# Shaping a minibinder against a VOC domain-containing protein

The target was a VOC domain-containing protein: MTPRIDAVGLVVSDMAASVAFYRRLGLAFPEGAESEPHCEAGLPGGMRLLLDTEATVRSFHAGWRPPTGGYRTGLAFRCDSPAEVDATYAELVEAGHHGELKPWDAFWGQRYAVVHDPDGNGVDLFAPLAQ

The starting minibinder was: MSPEEERAKGERLARMLLWMMIEHGVPPSDDFANWIRAMLRDEGFTERGIEEVIEELFARFRAWEEREARRR

Computed backbone of the complex, before any changes:
């Protein structure tokens, strides 16, 4: 018997902003999640994305502080097509989110882009460039 | 983009590009460098900033190659 990954957790500064961001990427959160101190969205394979407010985390770890410097983790979202990469990137940037790398035909065979979520975490958008 | 922002973004991109070069087995070359230069120009980098990214990327690749040679 070995451990298996079950969930990935994010600490968020603004639950409503983060729920809205991840809903645009196709994640389903319960109705009312925007105002909750904790919420979850299902991921493929039975995994979950967990969102916890900073206040929630501090209730367990009174000295918790947001990290400084660059992010050290990222999420990658597969799109159905290169056109969807471009459209999703544009929609997120028009909604006010930071675009880190505009969509381009990357040398590893993908249409590839990078945005940031509301707390500055990197989020990759990609699709194969297959003909 | 300010010079500080350009340097910080360039460092992030160089690290990501290095990882992808290693993962996909793409060695440095003049053609590859030009592919990356085109992307960096589209991202709004100055010509000086582009050169710094290319230099950092290839230096990191050489360091990785040296570590791999010692492990074998």
């Amino acid at each position: 018997m070995t451990p298996r990954i079950d969930a990935v957790g994010l600490v968020v500064s603004d639950m409503a902003a983060s729920v809205a961001f991840y809903r645009r990427l196709g994640l389903a959160f319960p109705e009312g999640a925007e105002s909750e101190p904790h919420c979850e969205a299902g991921l493929p394979g039975g995994m979950r994305l967990l969102l916890d407010t900073e206040a929630t985390v501090r209730s367990f770890h009174a000295g918790w502080r947001p990290p400084t410097g660059g992010y050290r983790t990222g999420l990658a979202f597969r799109c159905d097509s290169p056109a969807e990469v471009d459209a999703t990137y544009a929609e997120l940037v028009e909604a006010g989110h930071h675009g880190e790398l505009k969509p381009w035909d990357a040398f590893w065979g993908q249409r590839y882009a990078v945005v940031h979520d509301p707390d500055g975490n990197g989020v990759d958008l990609f699709a194969p460039l297959a003909q | 983009m300010s010079p500080e922002e350009e340097r910080a973004k360039g460092e992030r991109l160089a690290r990501m590009l290095l990882w992808m070069m290693i993962e996909h087995g793409v060695p440095p070359s003049d053609d590859f460098a030009n592919w990356i230069r085109a992307m960096l120009r589209d991202e709004g980098f100055t010509e000086r900033g582009i050169e710094e990214v290319i230099e950092e990327l290839f230096a990191r690749f050489r360091a990785w190659e040296e570590r791999e040679a010692r492990r074998r």

All structures and changes in binding described here were predicted by computation, and none was measured.

## Contacts along target residues E100 to W108

The first mutant carried W35Q in the binder's second helix, where the tryptophan had rested against target W104, A106 and F107 and hydrogen-bonded to the backbone of D105. Predicted affinity rose, and this became the running best. Q35 only grazed the target, while binder L17 and M20 gained contacts with target W108 and Y112, respectively, and some other packing was lost. Removing the bulky ring may have let the helices settle differently.

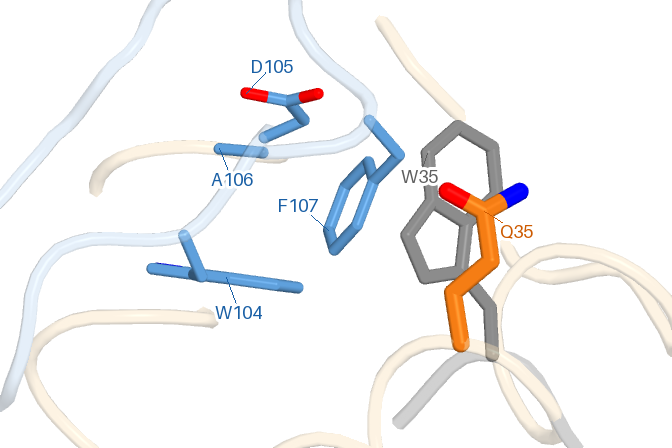
W35Q beside target W104, D105, A106 and F107, with the old side chain gray, the new one orange and target residues blue. Only one of the repeated predictions is pictured each time, with dashes for its possible hydrogen bonds; the text follows the consensus of the predictions, so the two can differ.

In the first helix, L17Y replaced a leucine nestled against target W104, F107 and W108. The mutant was predicted to bind far more weakly and was dropped. It could not be placed reliably on the target, perhaps because tyrosine was too large to fit among those rings.

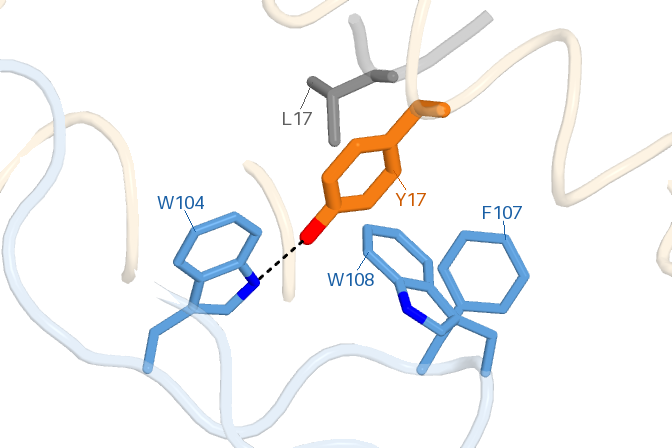
L17Y with target W104, F107 and W108.

K9N changed a first-helix lysine that lay along target E100 and hydrogen-bonded to its backbone. Predicted affinity fell sharply, so K9 stayed. The modelled binding arrangement was uncertain, but asparagine may have been too short to reach that backbone.

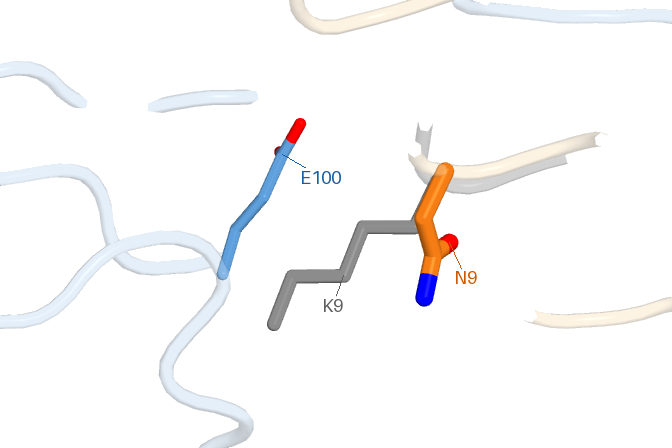
K9N with target E100.

M39V altered a second-helix methionine that touched both L101 and W104 of the target. The edit was computed to be unfavorable and was set aside. Valine kept W104 but lost L101, suggesting that a short, branched side chain could not span the hydrophobic patch.

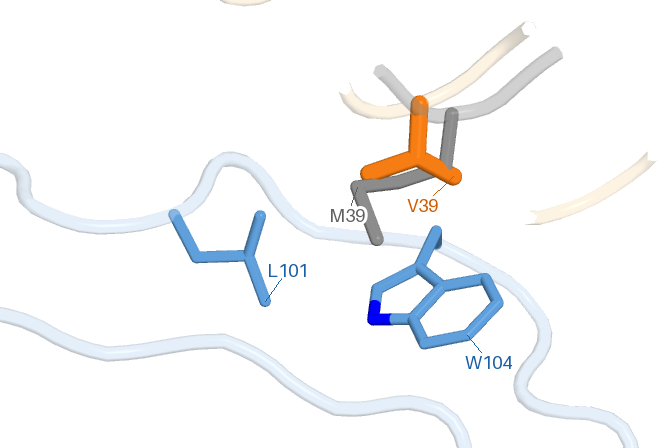
M39V with target L101 and W104.

One turn along, D42P replaced an aspartate that held target K102 through a salt bridge and a backbone hydrogen bond. It was predicted to destabilize the complex severely, and D42 remained. The hydrogen bond survived, but the salt bridge vanished and packing shifted around target F107, W108 and Y112. Both the missing charge and proline's tendency to distort helices may have contributed.

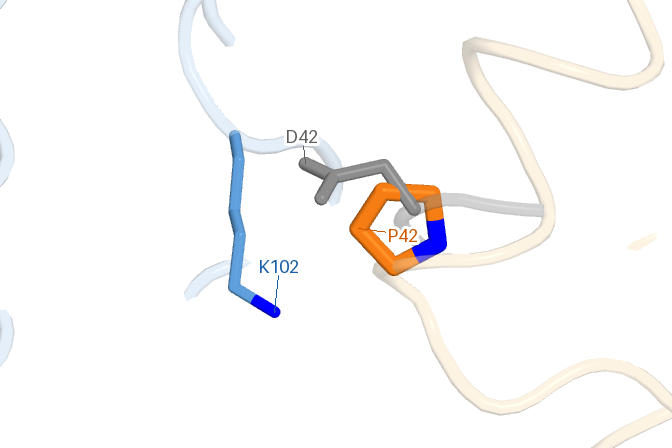
D42P with target K102.

M39L returned to the methionine spanning target L101 and W104. Predicted affinity fell, leaving M39 in place. Leucine touched both residues, so lost reach alone could not explain the preference for methionine. Binder L17 lost target W108 while binder I36 gained target W104, hinting that a flexible, unbranched chain fitted here in a way that neither leucine nor valine could copy.

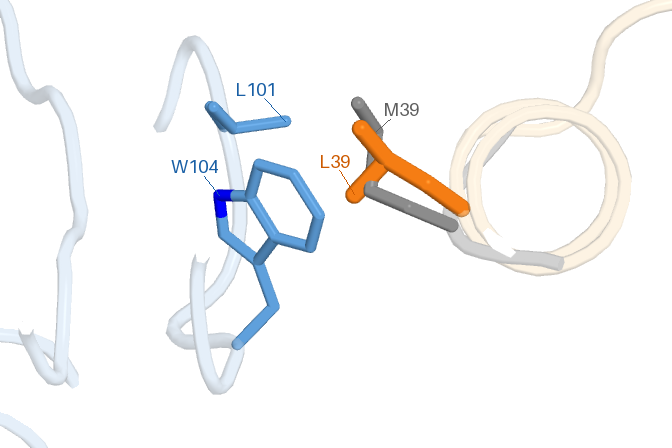
M39L with target L101 and W104.

R12Y exchanged a first-helix arginine that formed a salt bridge with target E100. The edit was expected to reduce affinity and was not kept. Tyrosine leaned against E100, but a neutral ring was probably a poor substitute for the attraction between opposite charges.

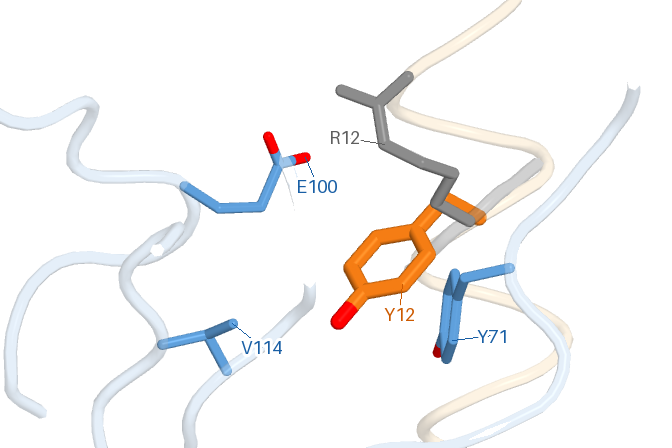
R12Y with target Y71, E100 and V114.

K9Q revisited the lysine that ran alongside target E100 and bonded to its backbone. This mutant was predicted to bind more weakly than the running best and was discarded. Glutamine preserved the hydrogen bond but not the packing. With asparagine having fared much worse, length seemed to matter here, possibly along with positive charge.

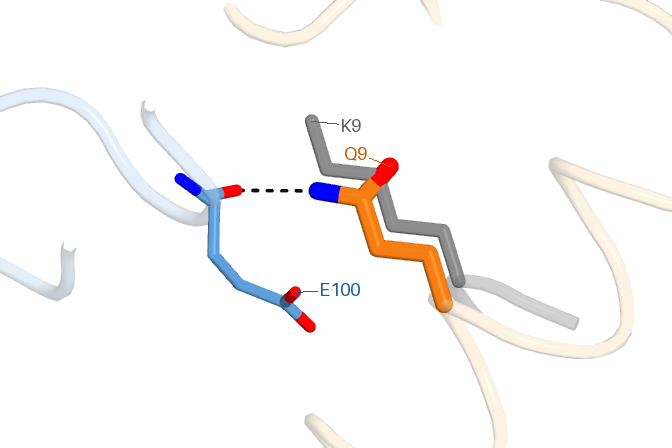
K9Q with target E100.

In the second helix, E43D shortened a glutamate that lay against target L101 and K102 and hydrogen-bonded to the K102 backbone. The edit was computed to be strongly unfavorable, so E43 stayed. Aspartate only skimmed the target loop, and the hydrogen bond was gone. Since the charge was unchanged, the reach supplied by one methylene group was the likely difference.

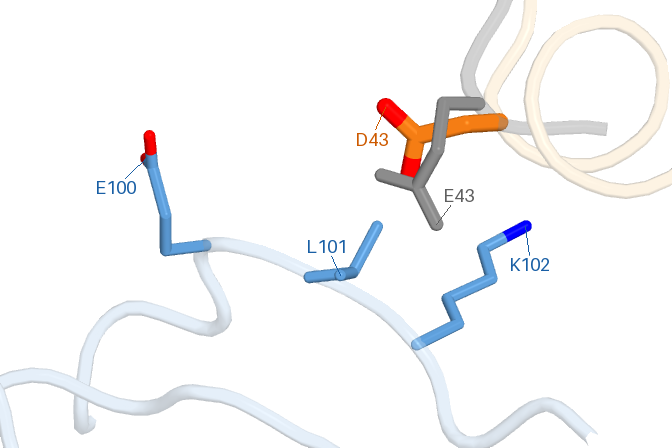
E43D with target E100, L101 and K102.

## The first helix, from target E100 to Y112 and D124

M16K replaced a methionine that rested on target Y112. Predicted affinity was essentially unchanged, and the running best kept M16. Lysine maintained that contact and added a salt bridge to target D124. The cost of drawing a charged group out of water may have cancelled the new attraction.

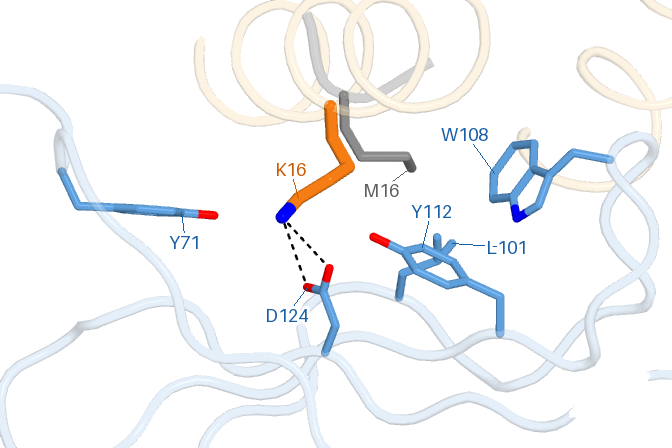
M16K with target Y71, L101, W108, Y112 and D124.

A turn further on, W19R changed a tryptophan that had no consistent contact with the target. The edit was predicted to stabilize the complex and joined W35Q in the running best. Arginine formed a hydrogen bond with target Y112 and a salt bridge with D124. Its long, positively charged side chain apparently linked an idle position to the target's strands.

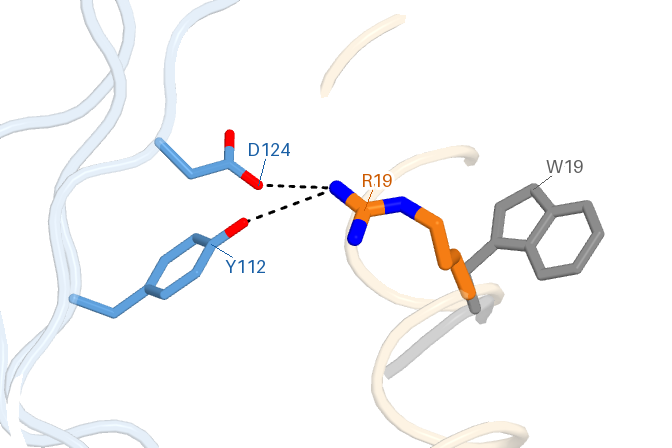
W19R with target Y112 and D124.

On this new background, R12N replaced the arginine paired with target E100. Predicted affinity dropped, and R12 was retained. Asparagine hardly reached E100, and as with tyrosine, loss of the salt bridge was the probable cause.

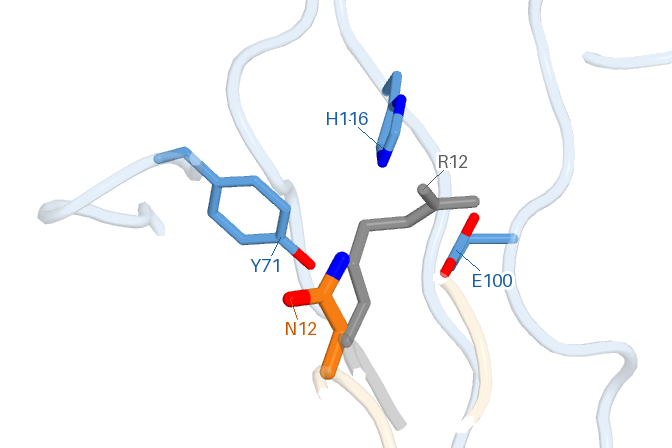
R12N with target Y71, E100 and H116.

M16Y put an aromatic ring in place of the methionine touching target Y112. It was expected to reduce affinity greatly and was left behind. Tyrosine contacted target Y112 and V114, but binder L13 lost target L101 and binder R19 lost its hydrogen bond to Y112. The rigid ring may have displaced its neighbors where a flexible chain could bend around them.

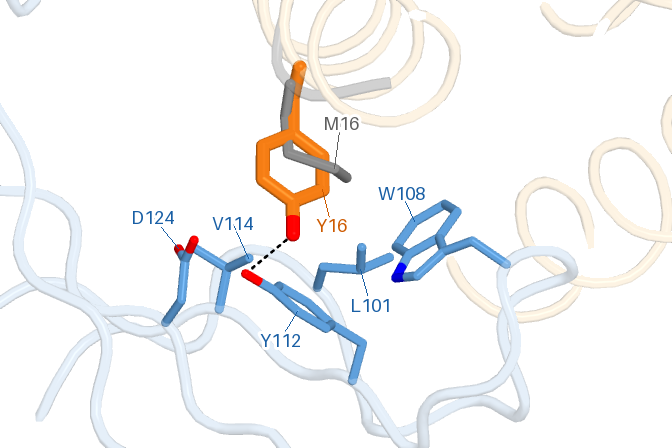
M16Y with target L101, W108, Y112, V114 and D124.

L13Y enlarged a leucine that sat against target L101. The edit was computed to be roughly neutral and was not adopted. Tyrosine touched both L101 and E100 and hydrogen-bonded to the E100 backbone, while binder K9 lost its hold on E100. In effect, one binder residue seemed to take over another's job.

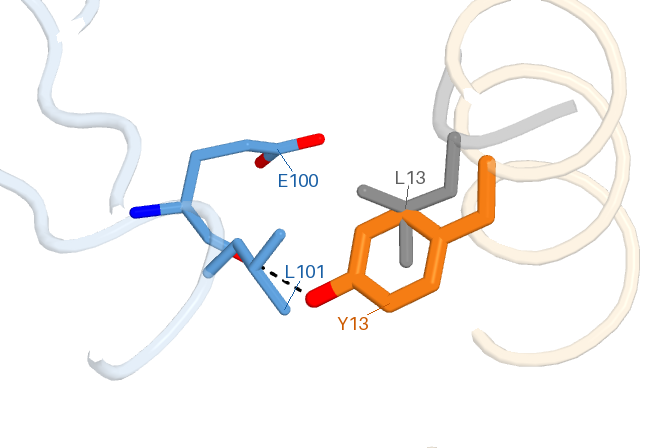
L13Y with target E100 and L101.

R12Y was then tried with R19 present, again replacing the salt-bridge partner of target E100. The mutant was predicted to bind more weakly, so the running best stood. As before, tyrosine offered E100 packing without a complementary charge. This time binder M16 also lost contact with target Y112, and R19 lost its hydrogen bond there, which may have added to the cost.

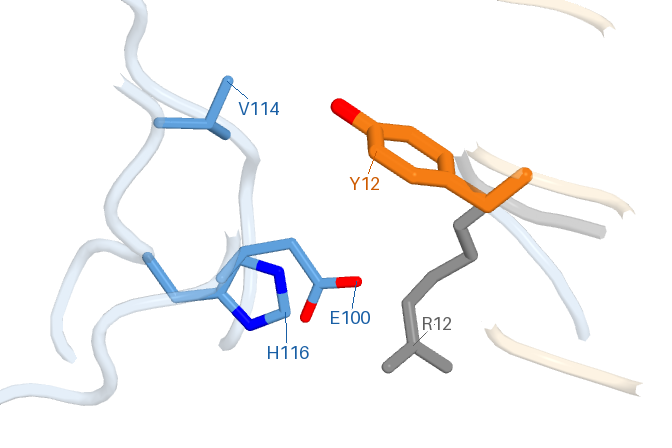
R12Y with target E100, V114 and H116.

M16R swapped the methionine beside target Y112 for arginine. Predicted affinity held about level, and M16 stayed. R16 touched target Y112 and V114, hydrogen-bonded to Y112 and formed a salt bridge with D124, but binder R19 lost its own bond to Y112. Like lysine, this flexible chain appeared to fit, though the two arginines may have competed for the same partners.

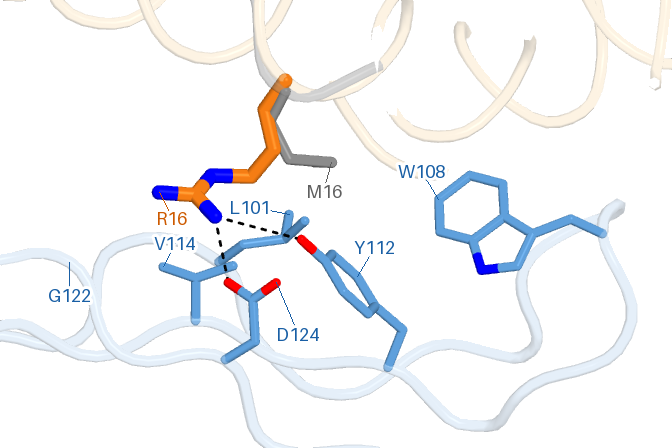
M16R with target L101, W108, Y112, V114, G122 and D124.

## The aromatic patch around target W104 and W108

M20N changed a first-helix methionine lying against target W108 and Y112. The edit was expected to enhance affinity and entered the running best alongside W35Q and W19R. Asparagine kept both contacts and added a hydrogen bond to Y112, although V26 in the binder's loop lost touch with W108. The small amide probably suited a surface that offered a polar partner as well as aromatic rings.

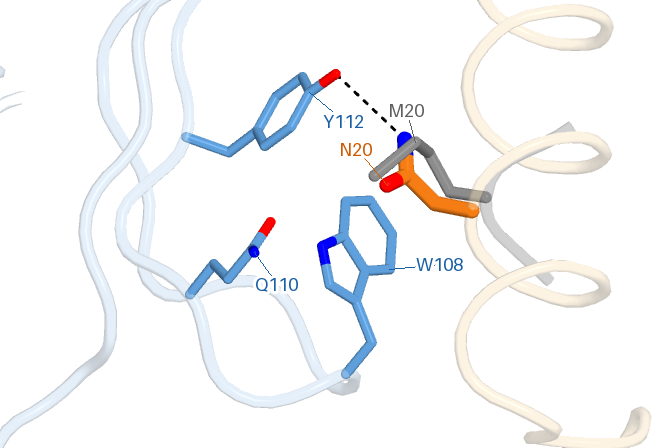
M20N with target W108, Q110 and Y112.

Q35V replaced the second-helix glutamine that only brushed target W104, D105 and F107. It was predicted to destabilize the complex, so Q35 remained. Valine made firmer contact with W104, which did not explain the decline. Since glutamine outranked both large tryptophan and small valine, the position may favor a polar, helix-friendly residue over added packing.

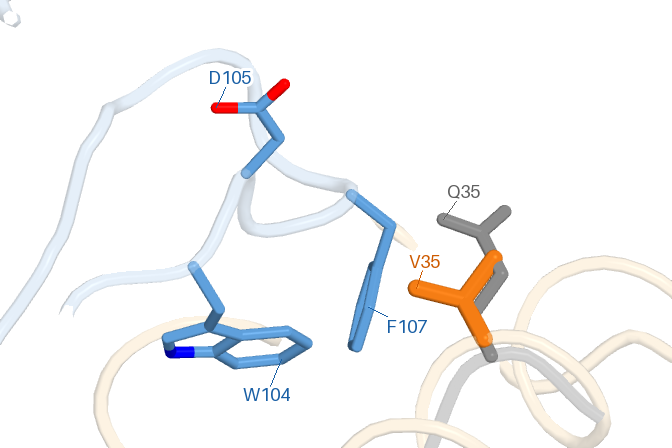
Q35V with target W104, D105 and F107.

## The whole interface

The best design overall combined W19R, M20N and W35Q, and was predicted to bind far more tightly than the start, with a confidently modelled interface.

Its sequence was: MSPEEERAKGERLARMLLRNMIEHGVPPSDDFANQIRAMLRDEGFTERGIEEVIEELFARFRAWEEREARRR

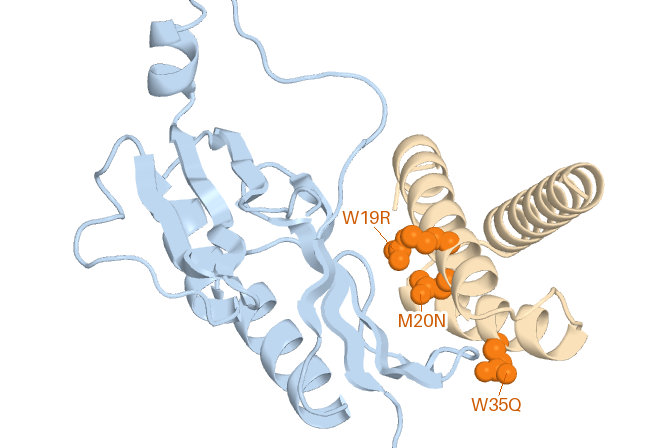
The final complex, with the target pale blue, the binder pale orange and the side chains changed by W19R, M20N and W35Q as orange spheres.

Around the target's E100 to K102 loop, the predictions favored charged side chains with the reach to meet their partners: binder K9 and R12 for E100, and binder D42 and E43 for K102. Shorter residues at 9 or 43, neutral ones at 12 and proline at 42 all lowered predicted affinity.

Across target L101, W104, F107 and W108, they favored closely fitted hydrophobic residues, with leucine over tyrosine at binder position 17 and methionine over branched chains at 39. Position 13 accepted either leucine or tyrosine, while 35 did best with a lightly engaged glutamine. Binder M21, H24, V26, F32 and I36 also covered target F107 or W108, but were never varied.

Near target Y112 and D124, the predictions favored polar partners: arginine at binder position 19 to reach both, and asparagine at 20 to hydrogen-bond with Y112. Beside them, position 16 called for a long, flexible side chain, with no clear gain from a positive charge, and tyrosine was the residue to avoid.